Designing a minibinder for a DinB family protein

The target is a DinB family protein from Eubacteriales.

Target sequence: MSDLVANDLRTQYDKSFKIIRKIVETFPEDRWREPHGDVYYIPCRIAYHIASFIDGFVAGGMKDKDFHSKLPYGRWIDAKAEDLPVREEFLGYLDGVLSRAEKVLAYITDEELMSPIEPEMARIGASKMALHLLSMREIADHTGELNKMLIENGLEDVFM

Starting design: SREEYIAAEQALGMALLEKGWAENKPELQEEGLNVFRRLADEYGDERAAEVVRIVEFLNEHERH

Predicted structure:
């Protein structure tokens, strides 16, 4: 069966995207912009981190010279909770990002995954597969943070 | 030629970045990035601008 690795990768991305979307969809609006203990743990900022990462690296936005000016809320590192949208508006942005990412992921092949990574990304690995492994790690890490906050708000975490 | 100078500087910048990453030396990483910034700013080198954009975005996300 050809493209076995690419197909497994698409399956995992599909599951990850559904989890992220469900977390955002169910997160309490009154807690969306609030620190959950440490000031780092603000749901909207962490969700924007995940979304902008997918937009740039998975959806291929970094190839666009205007990418940073097209980010609707600026670079995530600089985006304050007060400047990020309410949850329903953020879902609109997220859906767009996931749709663009799915279109790119549809064309991935095992051959491309084994091809050399771009030199400017060489610190993360030797092949384009390394970018996707980093992406899975980033998504899982921050999804876990959001799931913990759901539990802290008396809700169930999201799995697929 | 201008093209040869740009190519040589791109190679220097990439070598500095690669060494800085391999040896975990932030000063070499910054030195390499500055080579590409100069090429983008002074020579309008679009490839160099892309390198800066990608490296900075990756730096931004790896730390948080």
């Amino acid at each position: 069966m050809s493209d076995l690795v690419a197909n497994d990768l698409r399956t995992q991305y599909d599951k990850s995207f559904k989890i992220i979307r469900k977390i955002v969809e169910t997160f309490p609006e009154d807690r969306w912009r609030e620190p959950h203990g440490d000031v780092y743990y603000i749901p909207c900022r962490i969700a924007y981190h995940i979304a902008s990462f997918i937009d740039g690296f998975v959806a291929g936005g970094m190839k666009d010279k205007d990418f940073h000016s097209k980010l609707p809320y600026g670079r995530w590192i600089d985006a304050k909770a007060e400047d990020l949208p309410v949850r329903e508006e953020f879902l609109g942005y997220l859906d767009g990002v996931l749709s663009r990412a799915e279109k790119v992921l549809a064309y991935i092949t095992d051959e491309e995954l084994m091809s050399p990574i771009e030199p400017e990304m060489a610190r993360i690995g030797a092949s384009k597969m390394a970018l996707h492994l980093l992406s899975m790690r980033e998504i899982a890490d921050h999804t876990g943070e959001l799931n913990k906050m759901l539990i802290e708000n008396g809700l169930e975490d999201v799995f697929m | 030629s201008r093209e040869e100078y740009i190519a040589a500087e791109q190679a220097l910048g990439m070598a500095l970045l690669e060494k800085g990453w391999a040896e975990n030396k932030p000063e070499l990483q910054e030195e390499g990035l500055n080579v590409f910034r100069r090429l983008a700013d002074e020579y309008g080198d679009e490839r160099a601008a892309e390198v800066v954009r990608i490296v900075e975005f990756l730096n931004e996300h790896e730390r948080h």

All structures and binding outcomes here are computed, and none has been tested by experiment.

The 64-residue binder rests mainly on its third helix. Its Phe57 and His61 face a largely aromatic target patch that includes His49, Phe53, Phe57, Phe67 and Trp76. Nearby, the binder's first and third helices meet the target stretch from Pro119 to Ile124. Both chains have a Phe57, so ownership matters: substituted residues are always the binder's, and the partners they touch are the target's. Each variant is compared with the parent sequence, the best design so far.

1. Problem: Arg53 hydrogen-bonds to the target's Met62 backbone, binder Phe57 sits in the aromatic patch, and Leu58 touches target Phe57, Arg123 and Ile124. What is the expected outcome of R53M, F57Y and L58R? Solution: Probably much weaker binding. No reliable pose emerges. Placing an arginine beside the target's Arg123 may be costly, but the three effects cannot be separated.

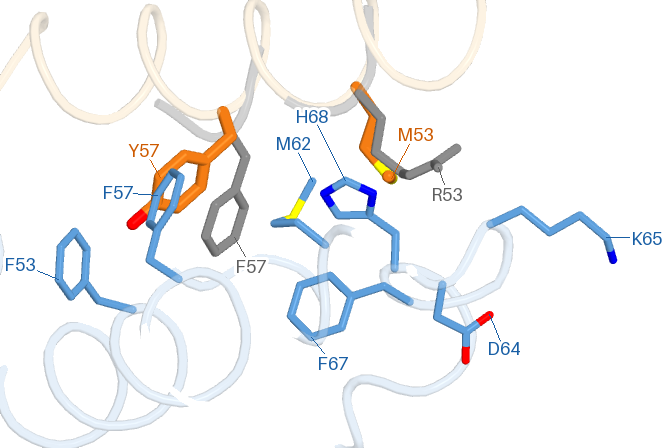
F57Y and R53M laid onto the parent's pose near target Phe57, Met62 and His68, with old side chains gray, new ones orange and target residues blue. Only one of the repeated predictions is pictured each time, with dashes for its possible hydrogen bonds; the text follows the consensus of the predictions, so the two can differ.

2. Problem: Met14 lies against the target's Pro119 and Glu120, Asn59 hydrogen-bonds to Arg123, and His61 to His49 and Trp76. Are M14F, N59D and H61F likely to hurt the interaction? Solution: No, they should help, and this variant becomes the parent sequence. Phe14 keeps the same partners, Asp59 forms a salt bridge with Arg123, and Phe61 nestles among target His49, Phe53, Phe57 and Trp76. Charge pairing and aromatic packing plausibly outweigh the lost hydrogen bonds.

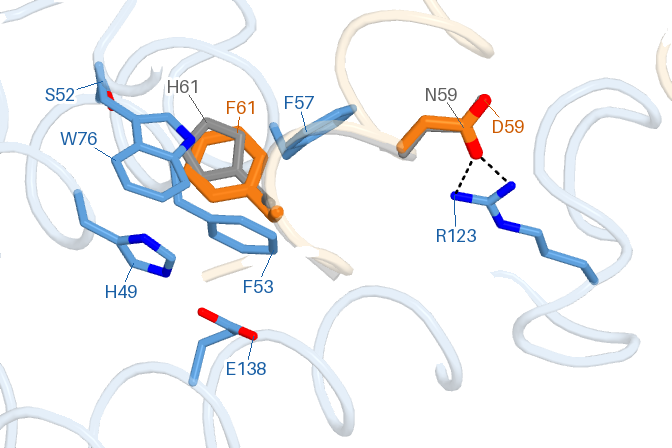
H61F and N59D with target His49, Phe53, Trp76 and Arg123.

3. Problem: Val55 touches the target's Glu120, binder Phe57 contacts Phe57, Met62, Phe67 and His68, and Leu58 meets Phe57 and Arg123. Should we expect V55Y, F57Y and L58T to boost binding? Solution: No, expect a steep decline. The complex cannot be modelled with confidence. Tyr55 may crowd the interface, while the smaller, more polar Thr58 may cover target Phe57 poorly.

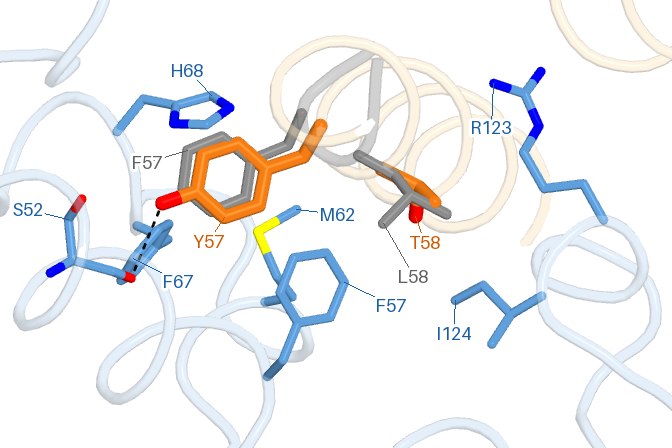
F57Y and L58T with target Phe57, Met62, Phe67 and Arg123.

4. Problem: Trp21 covers the target's Glu120, Ala122 and Arg123, Glu60 pairs with Arg75, and Phe61 occupies the aromatic patch. True or false: W21A, E60K and F61Y change predicted binding very little. Solution: False; it deteriorates sharply. Ala21 loses Glu120, Lys60 loses the salt bridge, and the pose shifts. Tyr61 hydrogen-bonds to target Ser52 and the His49 and Phe53 backbones, apparently without compensating.

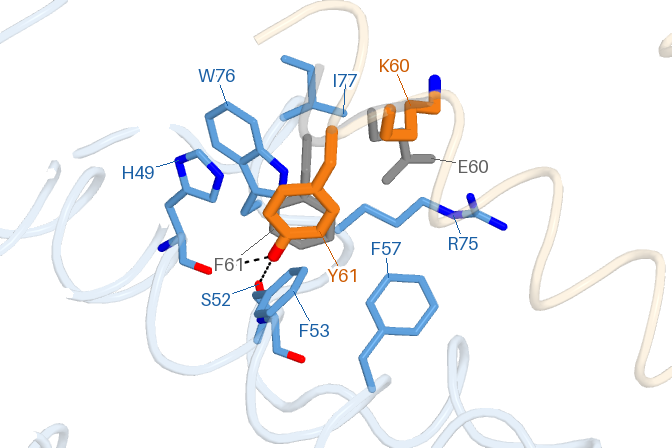
F61Y and E60K with target His49, Ser52, Phe53 and Arg75.

5. Problem: Phe14 rests on the target's Pro119 and Glu120, binder Phe57 reaches Met62 and His68 among others, and Glu60 pairs with Arg75. Is the F14A, F57L, E60A variant predicted to bind worse than the parent sequence? Solution: Yes, much worse. Ala14 has no lasting contact, Leu57 retains only target Phe57 and Phe67, and Ala60 only Ile77. Shrinking all three side chains probably sacrifices too much packing along with the charge pair.

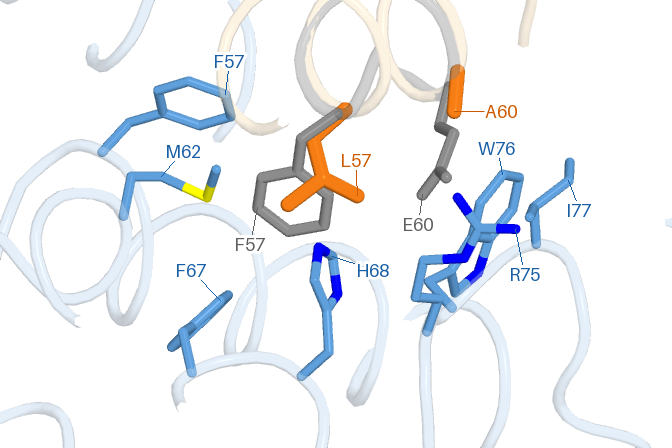
F57L and E60A with target Phe57, Phe67, Arg75 and Ile77.

6. Problem: Phe14 touches the target's Pro119 and Glu120, Glu60 meets Arg75 and Ile77, and Phe61 lies between His49, Phe53, Phe57 and Trp76. Evaluate F14I, E60Y and F61W: better, worse or equivalent? Solution: A far worse predicted binder. Ile14 keeps only Pro119, and Tyr60 merely grazes Trp76 and Ile77. Trp61 hydrogen-bonds to target Glu138 but retains only His49 of its aromatic neighbours, suggesting an awkward fit for the larger ring.

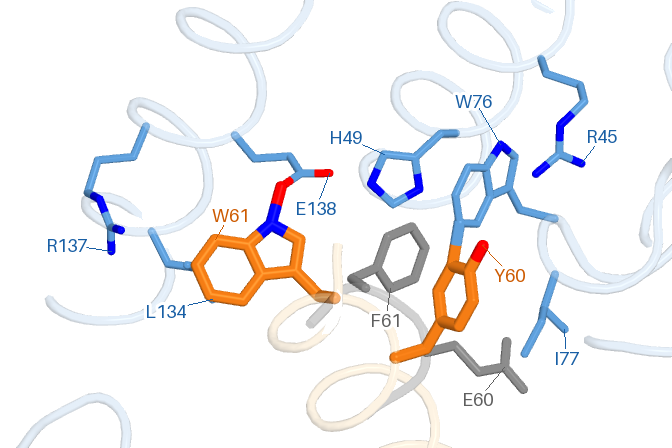
F61W and E60Y with target His49, Trp76, Ile77 and Glu138.

7. Problem: Trp21 spans the target's Glu120, Ala122 and Arg123, while binder Phe57 and Phe61 share the aromatic patch. What is the expected outcome of W21E, F57Y and F61M? Solution: Probably diminished binding. Glu21 touches only Arg123. Tyr57 hydrogen-bonds to target Ser52 and the Phe53 backbone but leaves Phe67 and His68, and Met61 contacts Phe53, Leu134 and Glu138. Losing two rings may cost more than the new bonds repay.

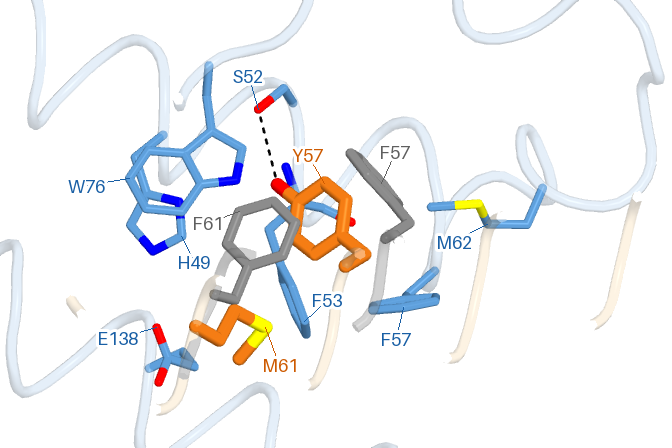
F57Y and F61M with target Ser52, Phe53, Trp76 and Glu138.

8. Problem: Phe14 lies on the target's Pro119 and Glu120, and binder Phe57 and Leu58 both press against target Phe57. Are F14D, F57S and L58S likely to hurt the interaction? Solution: Yes, probably severely. No dependable pose is found. Small polar side chains would leave hydrophobic surface uncovered, and Asp14 could repel the target's Glu120.

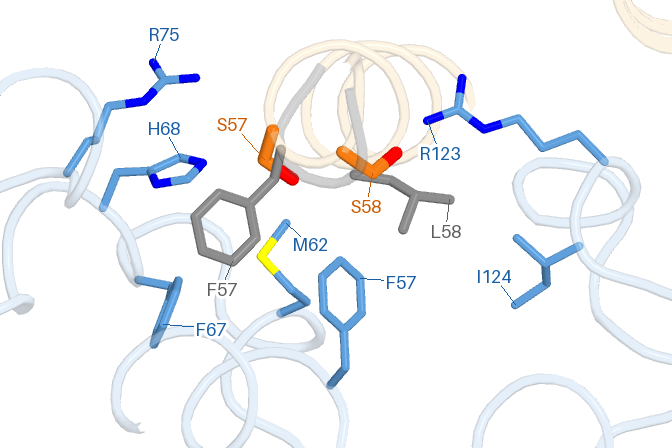
F57S and L58S laid onto the parent's pose near target Phe57, Met62, Phe67 and Arg123.

9. Problem: Leu58 contacts the target's Phe57 and Arg123, Phe61 fills part of the aromatic patch, and Arg63 brushes Ile77. Should we expect L58H, F61K and R63Q to boost binding? Solution: No, expect a large decline. The binder's placement becomes uncertain. Burying a charged lysine among aromatic rings is a plausible cause, as is the added polarity of His58.

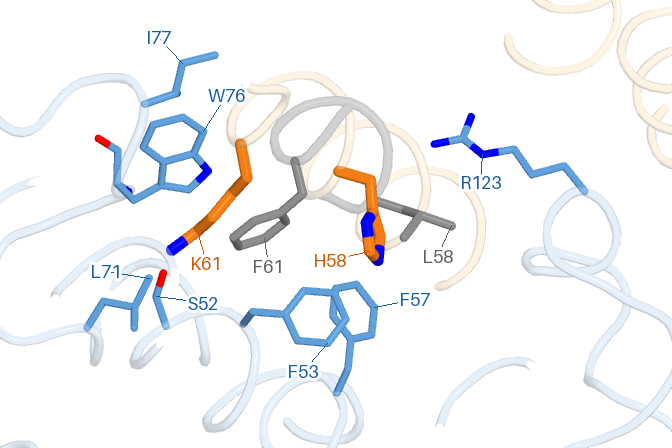
F61K and L58H laid onto the parent's pose near target Phe53, Phe57, Trp76 and Arg123.

10. Problem: Val51 touches the target's Glu120, Ile54 sits between Met62, Glu120 and Met121, and Glu60 pairs with Arg75. True or false: V51I, I54K and E60K change predicted binding very little. Solution: False; it falls greatly, and no convincing pose remains. Lys54 would put a charge between two methionines and Lys60 would face an arginine, either of which could be responsible.

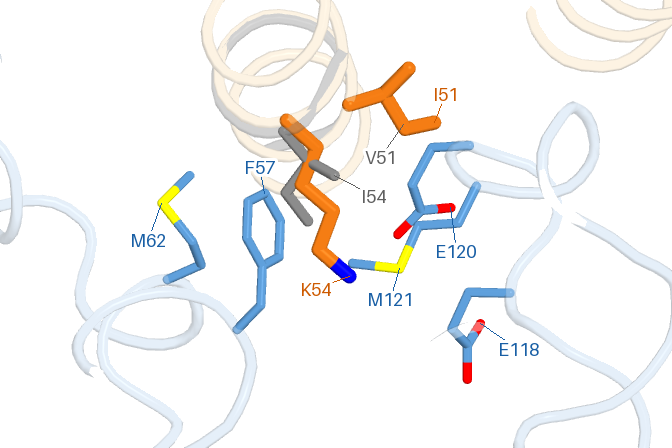
I54K and V51I laid onto the parent's pose near target Met62, Glu120 and Met121.

11. Problem: Trp21 covers the target's Glu120, Ala122 and Arg123, Ile54 contacts Met62, Glu120 and Met121, and binder Phe57 meets Phe57, Met62, Phe67 and His68. Is the W21Y, I54V, F57Y variant predicted to bind worse than the parent sequence? Solution: No, it is about equivalent, and the parent stays. Val54 and Tyr57 keep their partners, and Tyr57 adds a hydrogen bond to the target's Ser52 backbone. Binder Arg47 gains a salt bridge with Glu118, but Tyr21 and Phe14 lose Glu120, so gains and losses may cancel.

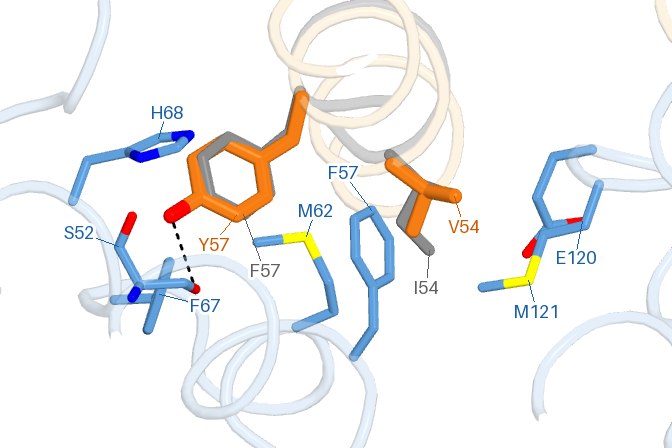
F57Y and I54V with target Ser52, Phe57, Met62 and Met121.

12. Problem: Glu18 has no persistent target contact, Ile54 lies between the target's Met62 and Met121, and binder Phe57 sits in the aromatic patch. Evaluate E18D, I54V and F57Y: better, worse or equivalent? Solution: A better predicted binder, which becomes the parent sequence. Asp18 only skims Ala122, Val54 preserves its contacts, and Tyr57 again bonds to the Ser52 backbone. This differs from variant 11 only in having Asp18 and Trp21, so one or both account for the gap. Trp21's broader contact makes it the likelier contributor.

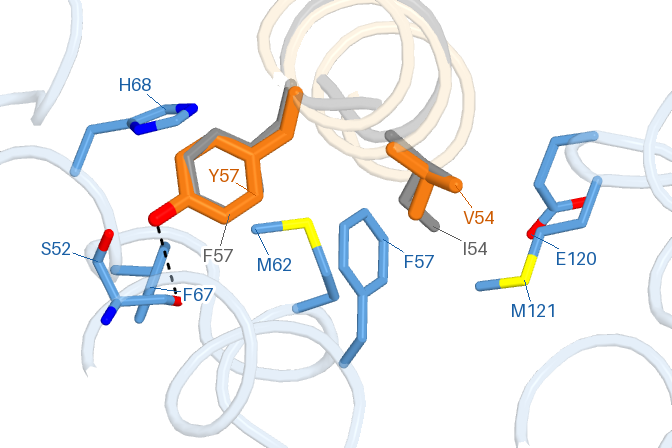
F57Y and I54V with target Ser52, Met62, Phe67 and His68.

13. Problem: Glu50, Glu60 and Glu62 form salt bridges with the target's Lys63, Arg75 and Arg123, respectively. What is the expected outcome of E50D, E60K and E62A? Solution: Probably greatly diminished binding. Asp50 and Ala62 make no steady contact, and Lys60 sits close to the like-charged Arg75. The loss of charge complementarity is the likely reason.

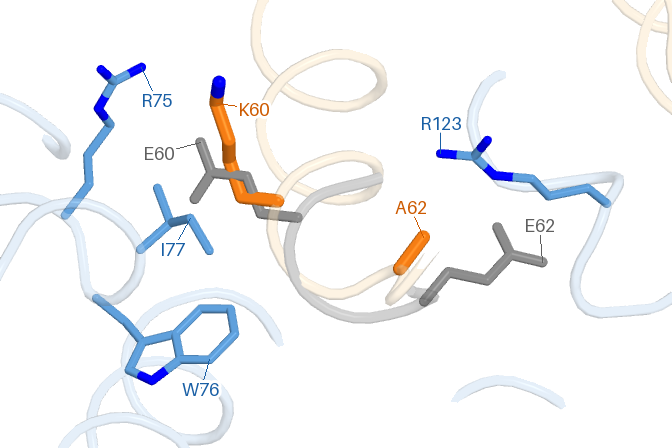
E60K and E62A with target Arg75, Ile77 and Arg123.

14. Problem: Glu46 makes no regular target contact, Arg53 hydrogen-bonds to the target's Met62 and Asp64 backbones, and Glu60 pairs with Arg75. Are E46G, R53V and E60A likely to hurt the interaction? Solution: Yes, probably badly. Val53 makes a backbone hydrogen bond with His68 but loses the arginine's bonds, Ala60 loses Arg75, and binder Phe61 leaves Trp76. Scattered new packing apparently cannot replace these, and Gly46 may also loosen the helix.

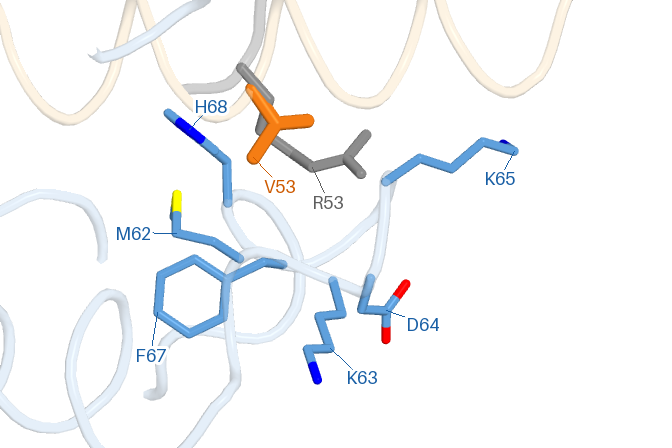
R53V with target Met62, Asp64, Lys65 and His68.

15. Problem: Phe14 touches the target's Pro119 and Glu120, Leu58 meets Phe57 and Arg123, and Phe61 contacts His49, Phe53, Phe57 and Trp76. Should we expect F14L, L58I and F61W to boost binding? Solution: No, expect a large drop. Ile58 gains Met121, but Leu14 loses Glu120, Trp61 loses Trp76, and binder Arg53 moves from Met62 and His68 toward Lys63 and Asp64. All three substitutions remain hydrophobic, which suggests that shape matters too.

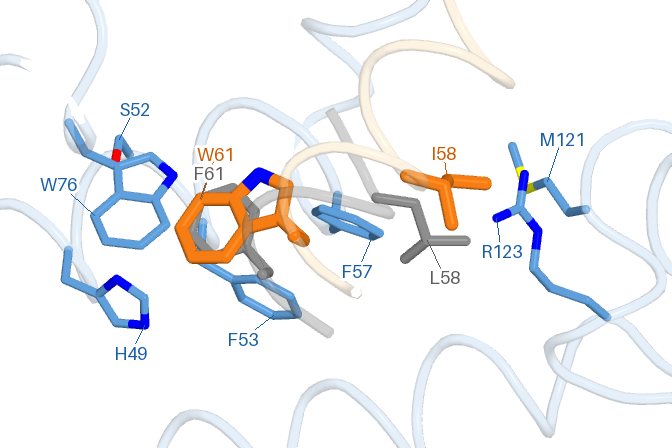
F61W and L58I with target Phe53, Trp76, Met121 and Arg123.

16. Problem: Trp21 lies against the target's Glu120 and Arg123, Asp59 pairs with Arg123, and Phe61 sits in the aromatic patch. True or false: W21D, D59R and F61W change predicted binding very little. Solution: False; it deteriorates greatly. Asp21 forms a salt bridge with Arg123 but loses Glu120, and Arg59 finds no stable partner. Trp61 keeps its aromatic neighbours, adding Glu138 and a hydrogen bond to His49, so the damage may lie at binder positions 21 and 59.

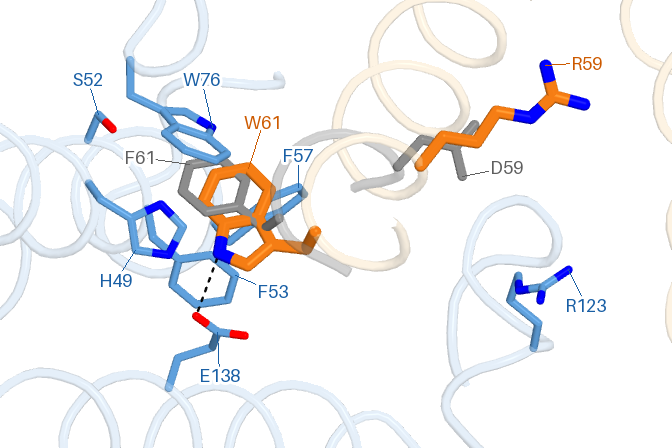
F61W and D59R with target His49, Trp76, Arg123 and Glu138.

Variant 12 is the best overall, carrying M14F, E18D, I54V, F57Y, N59D and H61F. It is predicted to bind far better than the starting design, with a confidently modelled interface.

Final design: SREEYIAAEQALGFALLDKGWAENKPELQEEGLNVFRRLADEYGDERAAEVVRVVEYLDEFERH

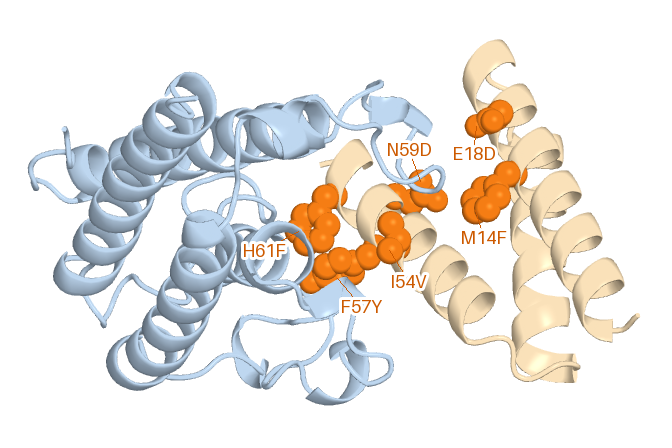
The final complex, with the target pale blue, the binder pale orange and side chains that differ from the start as orange spheres.

Because substitutions come in groups, preferences at single positions are inferences. The predictions favor a binder with a closely fitted hydrophobic centre: Tyr57 and Phe61 in the target's aromatic patch, Leu58 beside them, and a compact Val54 between the target's methionines. Binder Phe14 and Trp21 supply broad rings against the target's Pro119, Glu120 and Arg123.

Around that centre, the predictions favor acidic binder residues facing basic target residues: Glu50 with Lys63, Glu60 with Arg75, and Asp59 and Glu62 with Arg123. The binder's Arg47 pairs with target Glu120, and its Arg53 reaches the target's backbone.

They disfavor small or charged residues in the centre and positive charges facing the target's arginines. Every variant that replaces binder Leu58, Glu60 or Phe61 is predicted to bind worse, even when the new side chain adds hydrogen bonds.